Designing a minibinder for a Pseudohoeflea NUDIX protein

The target is a NUDIX domain-containing protein from Pseudohoeflea.

Target sequence: MNTETPRAVSAIVRRGEHYLLVLRANPPARNMYAFPGGRVDPNEDAKTAAMRELAEETGIIATEARAYATYDLTADRQADEPHYHLTVFEVTEPGTVEPVAMDDAAALGWFRISETGKLSMPASMHACFAKLAAGRV

Starting minibinder: DEAANRFFRKHLRLLKILFESYLAAKANPSDAAARRQIKGIINRVLDKMDERMQRSKVARRLREEFFRMKGEILAALQ

Predicted structure:
Amino acid sequence: MNTETPRAVSAIVRRGEHYLLVLRANPPARNMYAFPGGRVDPNEDAKTAAMRELAEETGIIATEARAYATYDLTADRQADEPHYHLTVFEVTEPGTVEPVAMDDAAALGWFRISETGKLSMPASMHACFAKLAAGRV
Amino acid sequence: DEAANRFFRKHLRLLKILFESYLAAKANPSDAAARRQIKGIINRVLDKMDERMQRSKVARRLREEFFRMKGEILAALQ
Repeated sequence: MNTETPRAVSAIVRRGEHYLLVLRANPPARNMYAFPGGRVDPNEDAKTAAMRELAEETGIIATEARAYATYDLTADRQADEPHYHLTVFEVTEPGTVEPVAMDDAAALGWFRISETGKLSMPASMHACFAKLAAGRV
Repeated sequence: DEAANRFFRKHLRLLKILFESYLAAKANPSDAAARRQIKGIINRVLDKMDERMQRSKVARRLREEFFRMKGEILAALQ
């Protein structure tokens, strides 16, 4: 019987046609781009965690967040690492803060969907951008 | 140590951004939820920096800036 699956969250920040991505500095997924995010704390709901992680990682204070998609994350097909249950949120934010890359990120950048195909990203990020692109039609 | 110095430079910049957001929310009484949210985040960041200071040697200039900024922030969070 599974008693618990670790929960993770991430935040989609869009300004115009550009999406905010952070370049991960550390393994696993070192040198891969992802939405800002992290783990959900004990007794914290996922929406609160997404807004908190965004602020801690970038300085952006979101005013609203809506669940957008969920994914199962596996670190490695041969590893005994736990599956993470990832919830991705779309956020609303003022657009006035220039974000700062924190310790877990080597850099951050703003990318159009058309630019993401050449980025090194986890499979869940490619899936998410495919969904975003389809939703714009 | 240079990793600790990099950590502090980045977190000092983050604290400035968060503090400016806090002051903006404080100026508007109807933003009590936003003030509470930002205050909580600032306190978490300060705690992280305090913990790192205990574990690592940080350049004197960065330590002094941290303590000065922390004092200003804590006074304003009242």

All structures here are computed, and every statement about binding is a prediction drawn from a modeled interface rather than a measurement.

The first candidate carries Ser21Asp, which is predicted to diminish binding sharply relative to the template, the best design so far. Ser21, in the binder's first helix, only grazes the target's Ile61, and with aspartate there the model finds no reliable binding mode. A negative charge is probably a poor neighbor for that hydrophobic side chain.

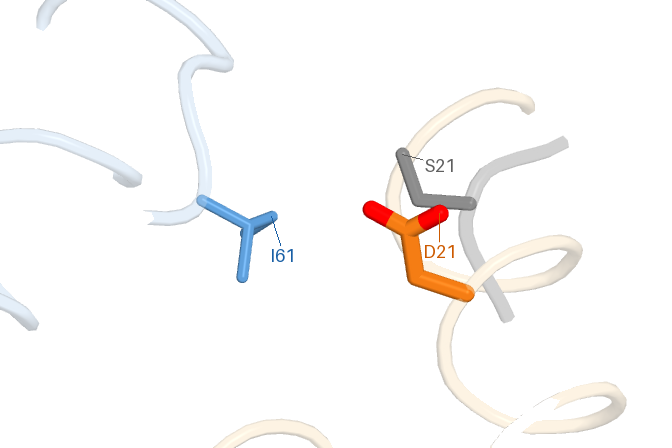
Ser21Asp beside the target's Ile61, with the old side chain in gray, the new one in orange and target residues in blue. The close-ups each come from a single predicted structure, whose polar contacts are dashed; the discussion ignores those that don't recur across predictions.

His11Phe, in the same helix, also has a strongly negative predicted effect. The binder's His11 has no consistent partner in the starting design, yet the phenylalanine version cannot be placed on the target with confidence. The contacts do not explain the loss.

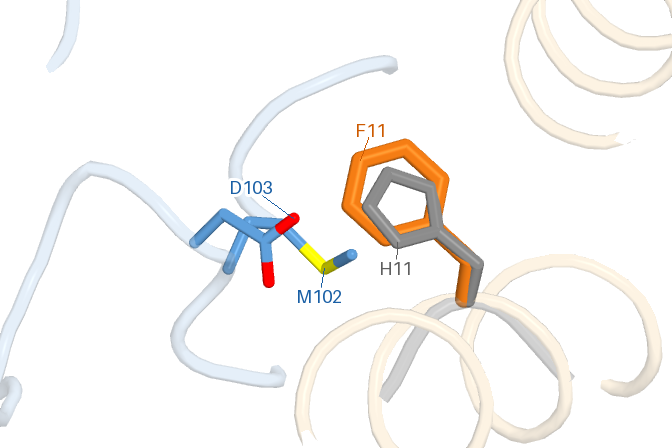
His11Phe overlaid on the template's pose, with the target's Met102 and Asp103.

Leu14Ile/Ile17Tyr/Ile41Glu is predicted to be highly deleterious. In the template, Leu14 rests against the target's Glu56 and Met102, Ile17 against its Gly59 and Val100, and Ile41, in the second helix, against its Ala55. No convincing complex survives. Branching at 14, bulk at 17 or charge at 41 could each disturb these nonpolar contacts.

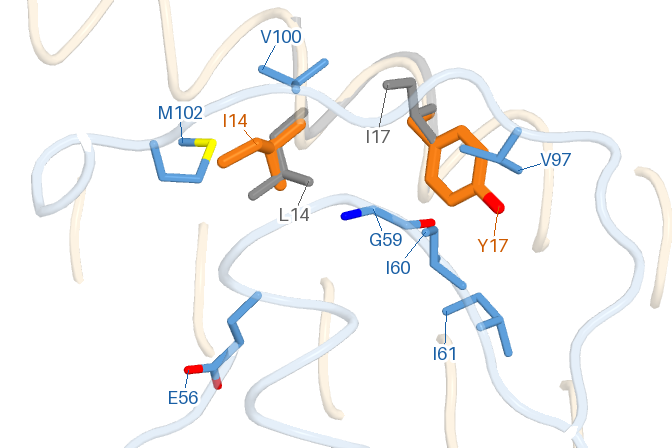
Leu14Ile and Ile17Tyr overlaid on the template's pose, near target residues including Glu56, Gly59, Val100 and Met102.

Ala34Phe is predicted to boost binding. Alanine at this second-helix position makes no lasting contact, whereas phenylalanine reaches the target's Ile61 and Thr63. The binder's Leu18 now meets the same isoleucine. The ring seems to extend the hydrophobic cover over a surface that alanine is too short to reach, and this candidate becomes the template.

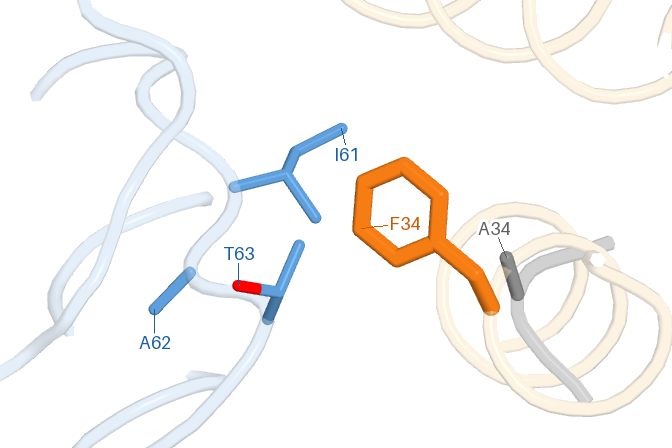
Ala34Phe with the target's Ile61, Ala62 and Thr63.

For Phe7His/Gln37Glu, the predicted effect is strongly negative, and the model no longer settles on a pose. In the template, Phe7 in the first helix just brushes the target's Asp103, while Gln37 in the second hydrogen-bonds to the backbone of the target's Ala62. Glutamate adds a charge and cannot donate a hydrogen bond as glutamine can, which may matter, though His7 could share the responsibility.

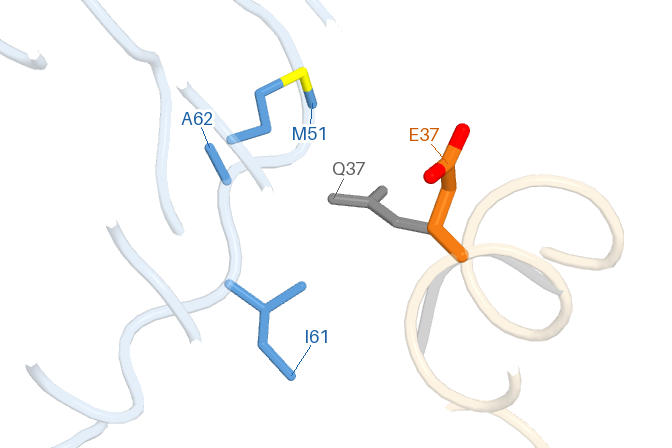
Gln37Glu overlaid on the template's pose, with the target's Met51, Ile61 and Ala62.

Lys10Asn/His11Phe/Gln37Phe is predicted to diminish binding. The binder's Lys10 hydrogen-bonds to the backbone of the target's Ala101 and leans on its Met102, but Asn10 hardly reaches either. Phe11 keeps histidine's contact with that methionine and adds the target's Asp103. Phe37 trades the bond to the target's Ala62 for packing against its Thr48, Met51 and Arg52. Meanwhile, the binder's Phe34 leaves the target's Thr63, and its Ile41 shifts from the target's Ala55 to Arg52. His11Phe is a suspect, given its result alone.

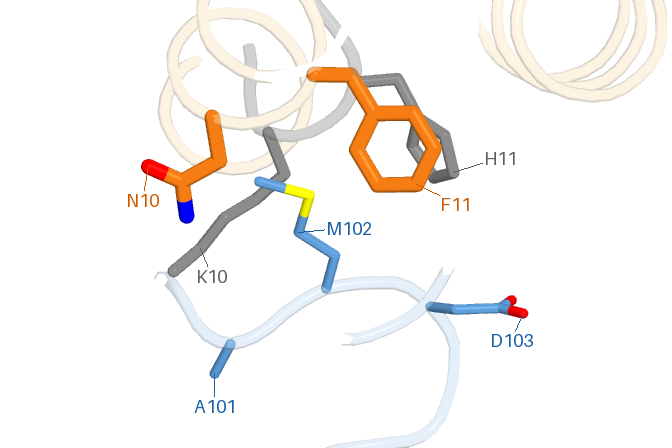
Lys10Asn and His11Phe with the target's Ala101, Met102 and Asp103.

Ser21Asp/Arg44His is predicted to weaken binding greatly, and yields no dependable pose. Arg44, in the binder's second helix, forms salt bridges with the target's Asp41 and Glu56 while lying against the similarly charged target Arg52. Histidine, shorter and mostly neutral, is unlikely to sustain those bridges. However, Ser21Asp, near the target's Ile61 and Val97, has already caused a comparable loss by itself.

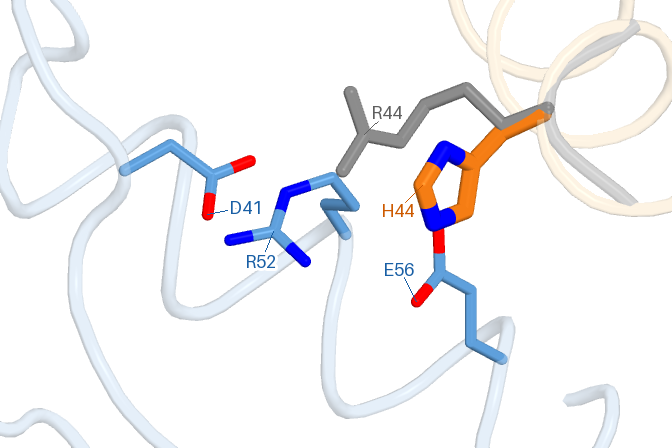
Arg44His overlaid on the template's pose, with the target's Asp41, Arg52 and Glu56.

Ile17Asn/Gln37Phe is predicted to be beneficial. The binder's Phe37 again gives up glutamine's backbone bond and lies across the target's Thr48, Met51 and Arg52, whose carbon-rich side chains should suit an aromatic ring. Asn17 abandons isoleucine's contacts with the target's Gly59, Val97 and Val100 and only skims its Ile61. Elsewhere, the binder's Leu14 moves from the target's Glu56 to Gly59, Ile41 gains the target's Arg52, Arg13 loses the target's Val100, and Phe34 loses its hold on Ile61. Neither substitution can claim the gain alone, and both enter the template.

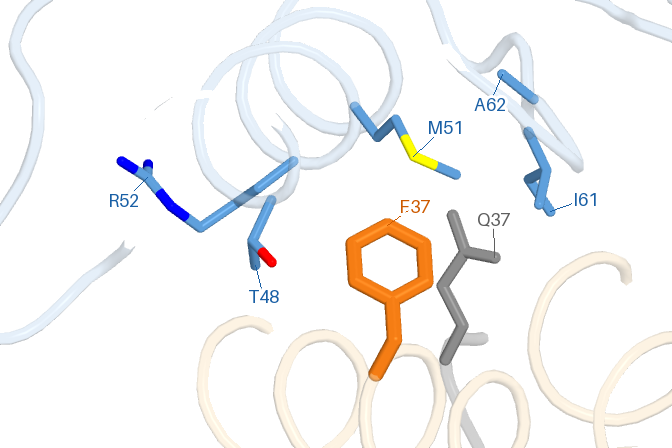
Gln37Phe with the target's Thr48, Met51, Arg52, Ile61 and Ala62.

With Arg44Tyr/Lys48Arg, the predicted effect is severely negative. Both positions lie in the binder's second helix, where Arg44 pairs with the target's Asp41 and Glu56, and Lys48 with its Asp103. The candidate has no trustworthy binding mode. Tyrosine removes a positive charge facing acidic residues, a plausible cause, although the change at 48 may contribute too.

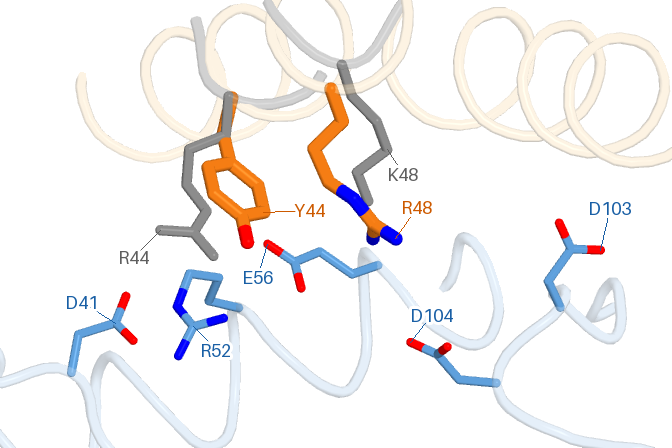
Arg44Tyr and Lys48Arg with target residues including Asp41, Arg52, Glu56 and Asp103.

Leu14Gly/Lys16Arg/Arg52Lys is predicted to boost binding. Binder positions 16 and 52 have no regular contact with the target before or after. Leu14 sits against the target's Gly59 and Met102, while Gly14 only just reaches its Val100 and Met102. Around it, the binder's His11 switches its hydrogen bond to the backbone of the target's Asp103, Arg13 regains the target's Val100, and Asn17 meets the target's Val97. Lys10 loses its contacts with the target's Ala101 backbone and Met102. Glycine usually destabilizes a helix, but here the freed space may let the helix settle differently against the target's loop. All three substitutions carry forward.

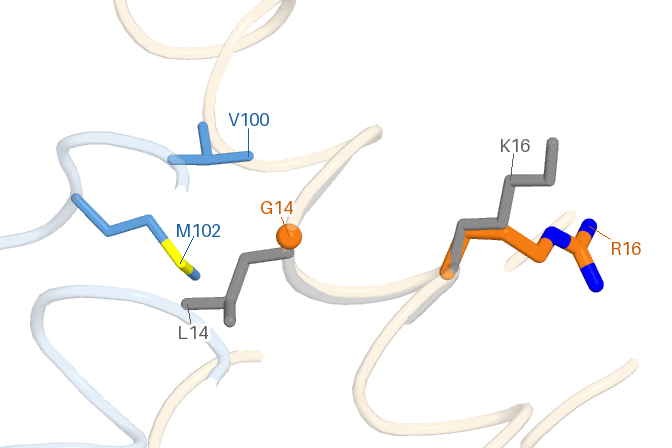
Leu14Gly with the target's Val100 and Met102, the earlier binder overlaid on the new pose.

Leu18Phe is predicted to be deleterious. Leucine at this first-helix position already lies against the target's Gly59 and Ile61, and phenylalanine keeps both while adding the target's Ala55. The contacts alone do not account for the decline, though the larger, stiffer ring may fit less comfortably.

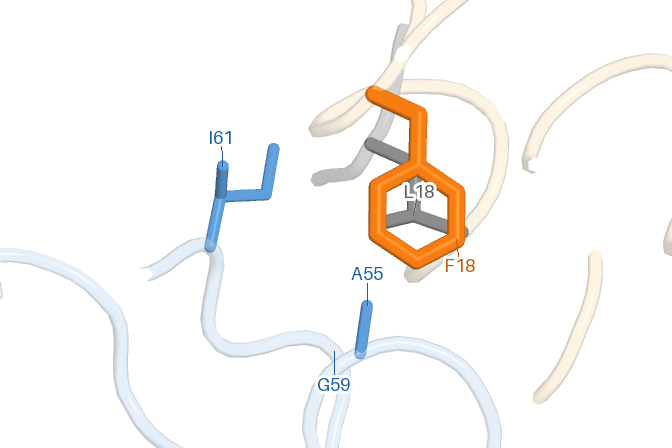
Leu18Phe with the target's Ala55, Gly59 and Ile61.

Phe37Leu is predicted to diminish binding substantially. Where the binder's ring covers the target's Thr48, Met51 and Arg52, leucine makes only glancing contact with the threonine and methionine. Hydrophobicity alone appears insufficient here, and the breadth of the ring probably matters.

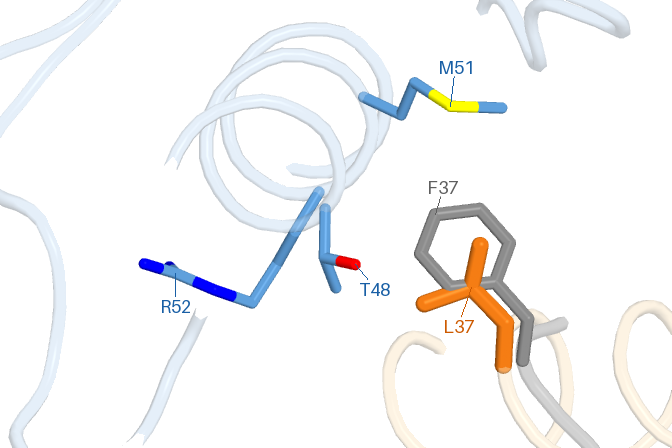
Phe37Leu with the target's Thr48, Met51 and Arg52.

Gly14Ile/Asn17Trp/Ile41Gln has a large negative predicted effect and leaves no credible complex. In the template, Gly14 is close to the target's Val100 and Met102, Asn17 touches its Val97, and Ile41 rests on its Arg52 and Ala55. Added bulk may crowd the first helix, or glutamine may be too polar for the site at 41. The combination cannot distinguish these explanations.

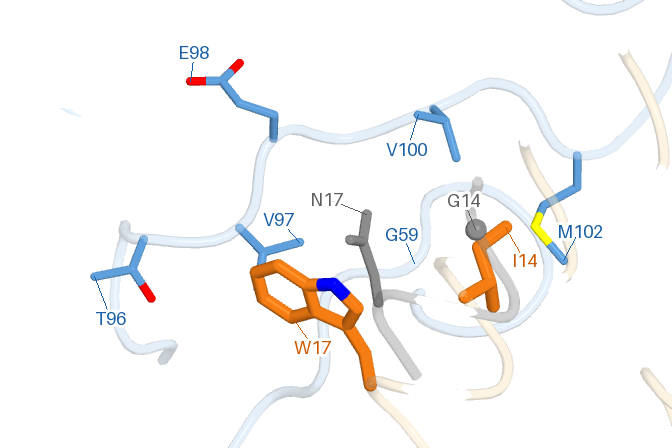
Gly14Ile and Asn17Trp with target residues including Gly59, Val97, Val100 and Met102.

Phe37His/Lys48Arg is predicted to be strongly deleterious. The binder's His37 makes only faint contact with the target's Thr48, Met51 and Arg52. Arg48 preserves lysine's salt bridges to the target's Glu56 and Asp103 and also presses against the aspartate. Together with the leucine result, this points to the smaller, more polar ring at 37 as the likelier cause, without clearing Arg48.

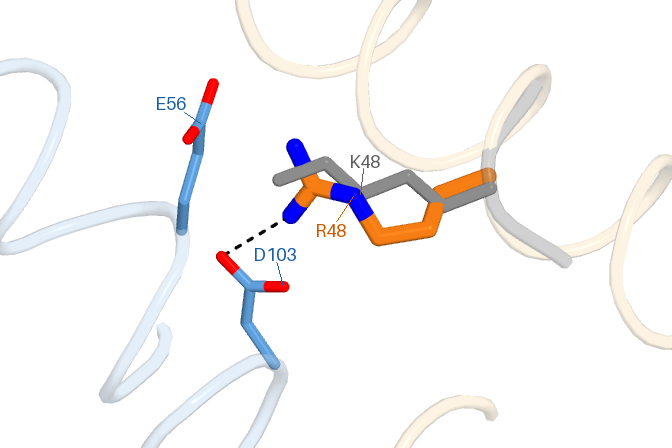
Lys48Arg with the target's Glu56 and Asp103.

The predicted effect of Lys10Asn on its own is positive. In the current template, Lys10 only skirts the target's Val100, Ala101 and Ala106. Asparagine sits against that valine and hydrogen-bonds to the alanine backbone at 101. Its short amide seems well suited to the loop as it now lies, although it made no such bond in the earlier combination with Phe11 and Phe37. Asn10 joins the template.

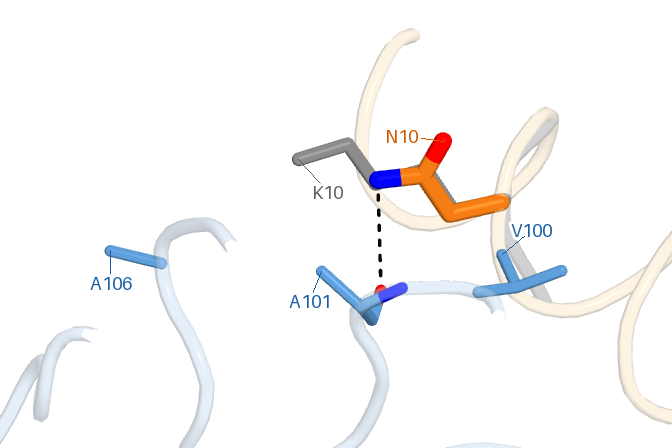
Lys10Asn with the target's Val100, Ala101 and Ala106.

Ser21Asp/Glu64Asp/Met69Leu is predicted to diminish binding. Positions 64 and 69, in the binder's third helix, make no sustained target contact in either form. Asp21 lies against the target's Ile61 as serine does, but the binder's Asn17 loses a hydrogen bond to the backbone of the target's Glu98, and Phe37 loses the target's Thr48. A charge beside the isoleucine is again a plausible cause.

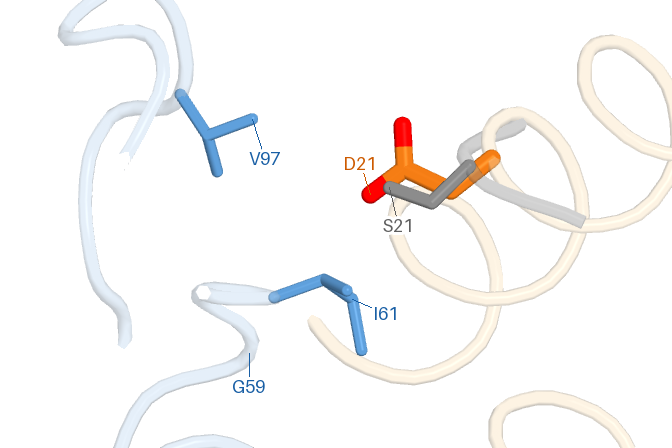
Ser21Asp with the target's Gly59, Ile61 and Val97.

His11Phe, tried alone on this template, is predicted to be very deleterious. The binder's His11 both contacts the target's Met102 and hydrogen-bonds to the backbone of its Asp103. Phenylalanine touches both residues but cannot form that bond. The binder's Asn10 and Asn17 also lose their backbone bonds to the target's Ala101 and Glu98, suggesting that histidine helps position this stretch of helix.

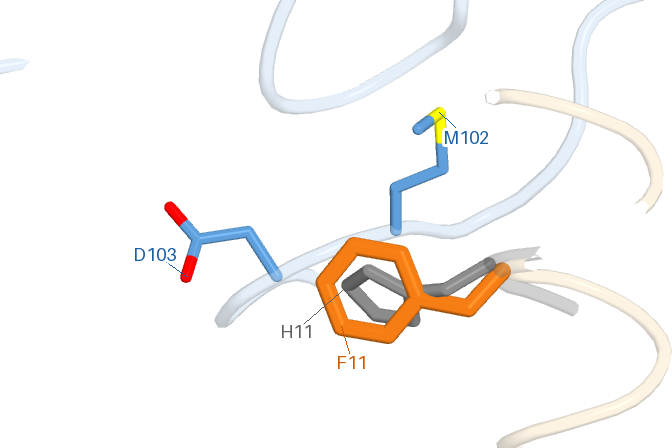
His11Phe with the target's Met102 and Asp103.

Arg13Gln is predicted to be neutral. Both side chains reach from the first helix to the target's Val100, so the contact probably depends on their carbon stems more than on charge. The template keeps Arg13.

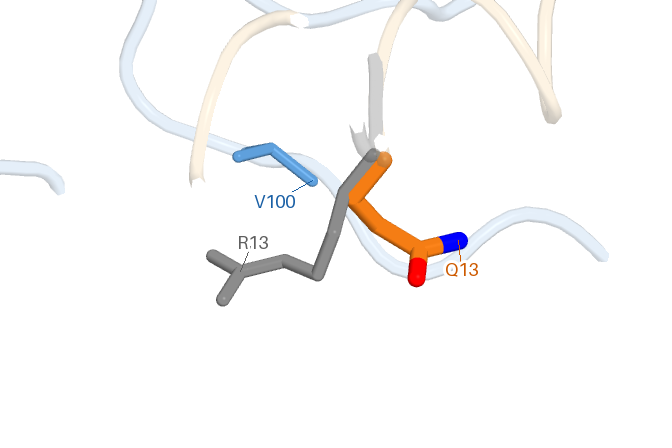
Arg13Gln with the target's Val100.

For Asp1Ser/His11Phe/Ile41Val, the predicted effect is negative. Neither residue at the binder's N-terminus engages the target. Phe11 again lacks the bond to the target's Asp103 backbone, and Asn10 loses its bond to the target's Ala101. Val41 retains isoleucine's contacts with the target's Arg52 and Ala55, while the binder's Val45 gains the target's Glu56. The loss is milder than with His11Phe alone, so the accompanying substitutions may offset part of it.

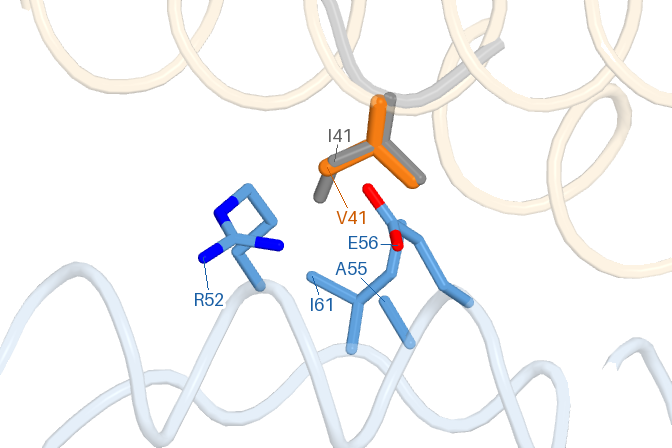
Ile41Val with the target's Arg52, Ala55, Glu56 and Ile61.

The best design overall carries Lys10Asn/Leu14Gly/Lys16Arg/Ile17Asn/Ala34Phe/Gln37Phe/Arg52Lys. It is predicted to bind far better than the starting minibinder, with a confidently modeled interface.

Final sequence: DEAANRFFRNHLRGLRNLFESYLAAKANPSDAAFRRFIKGIINRVLDKMDEKMQRSKVARRLREEFFRMKGEILAALQ

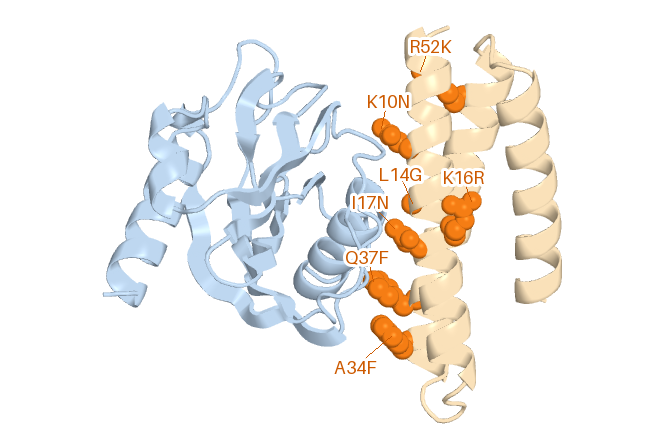
The final complex, with the target in pale blue, the binder in pale orange and side chains that differ from the start as orange spheres.

Along the target's loop from Val97 to Asp103, the predictions favor compact polar side chains that bond to the backbone. The binder's Asn10, His11 and Asn17 do this with the target's Ala101, Asp103 and Glu98, respectively. Position 13 accepts arginine or glutamine against the target's Val100, and glycine at 14 appears to leave useful room. Every candidate with Phe11 fares worse, as do the combinations with isoleucine at 14 and a large aromatic at 17.

Around the target's Ile61, the predictions favor uncharged, mostly hydrophobic cover from the binder's Leu18, Ser21, Phe34 and Ile38. Phenylalanine improves on alanine at 34 but falls short of leucine at 18, and aspartate at 21 is best avoided. On the target's helix, Thr48, Met51 and Arg52 appear to prefer a broad nonpolar ring at binder position 37, where leucine is a poor replacement and histidine probably is too. The binder's Ile41 provides aliphatic contact with the target's Arg52 and Ala55, and its Val45 meets the target's Met102.

Finally, the target's acidic Asp41, Glu56 and Asp103 are met by long, positive side chains, the binder's Arg44 and Lys48. Replacements there and polar residues at 41 were tried only in combinations, all unfavorable, so the predictions favor keeping both charges and a nonpolar side chain at binder position 41.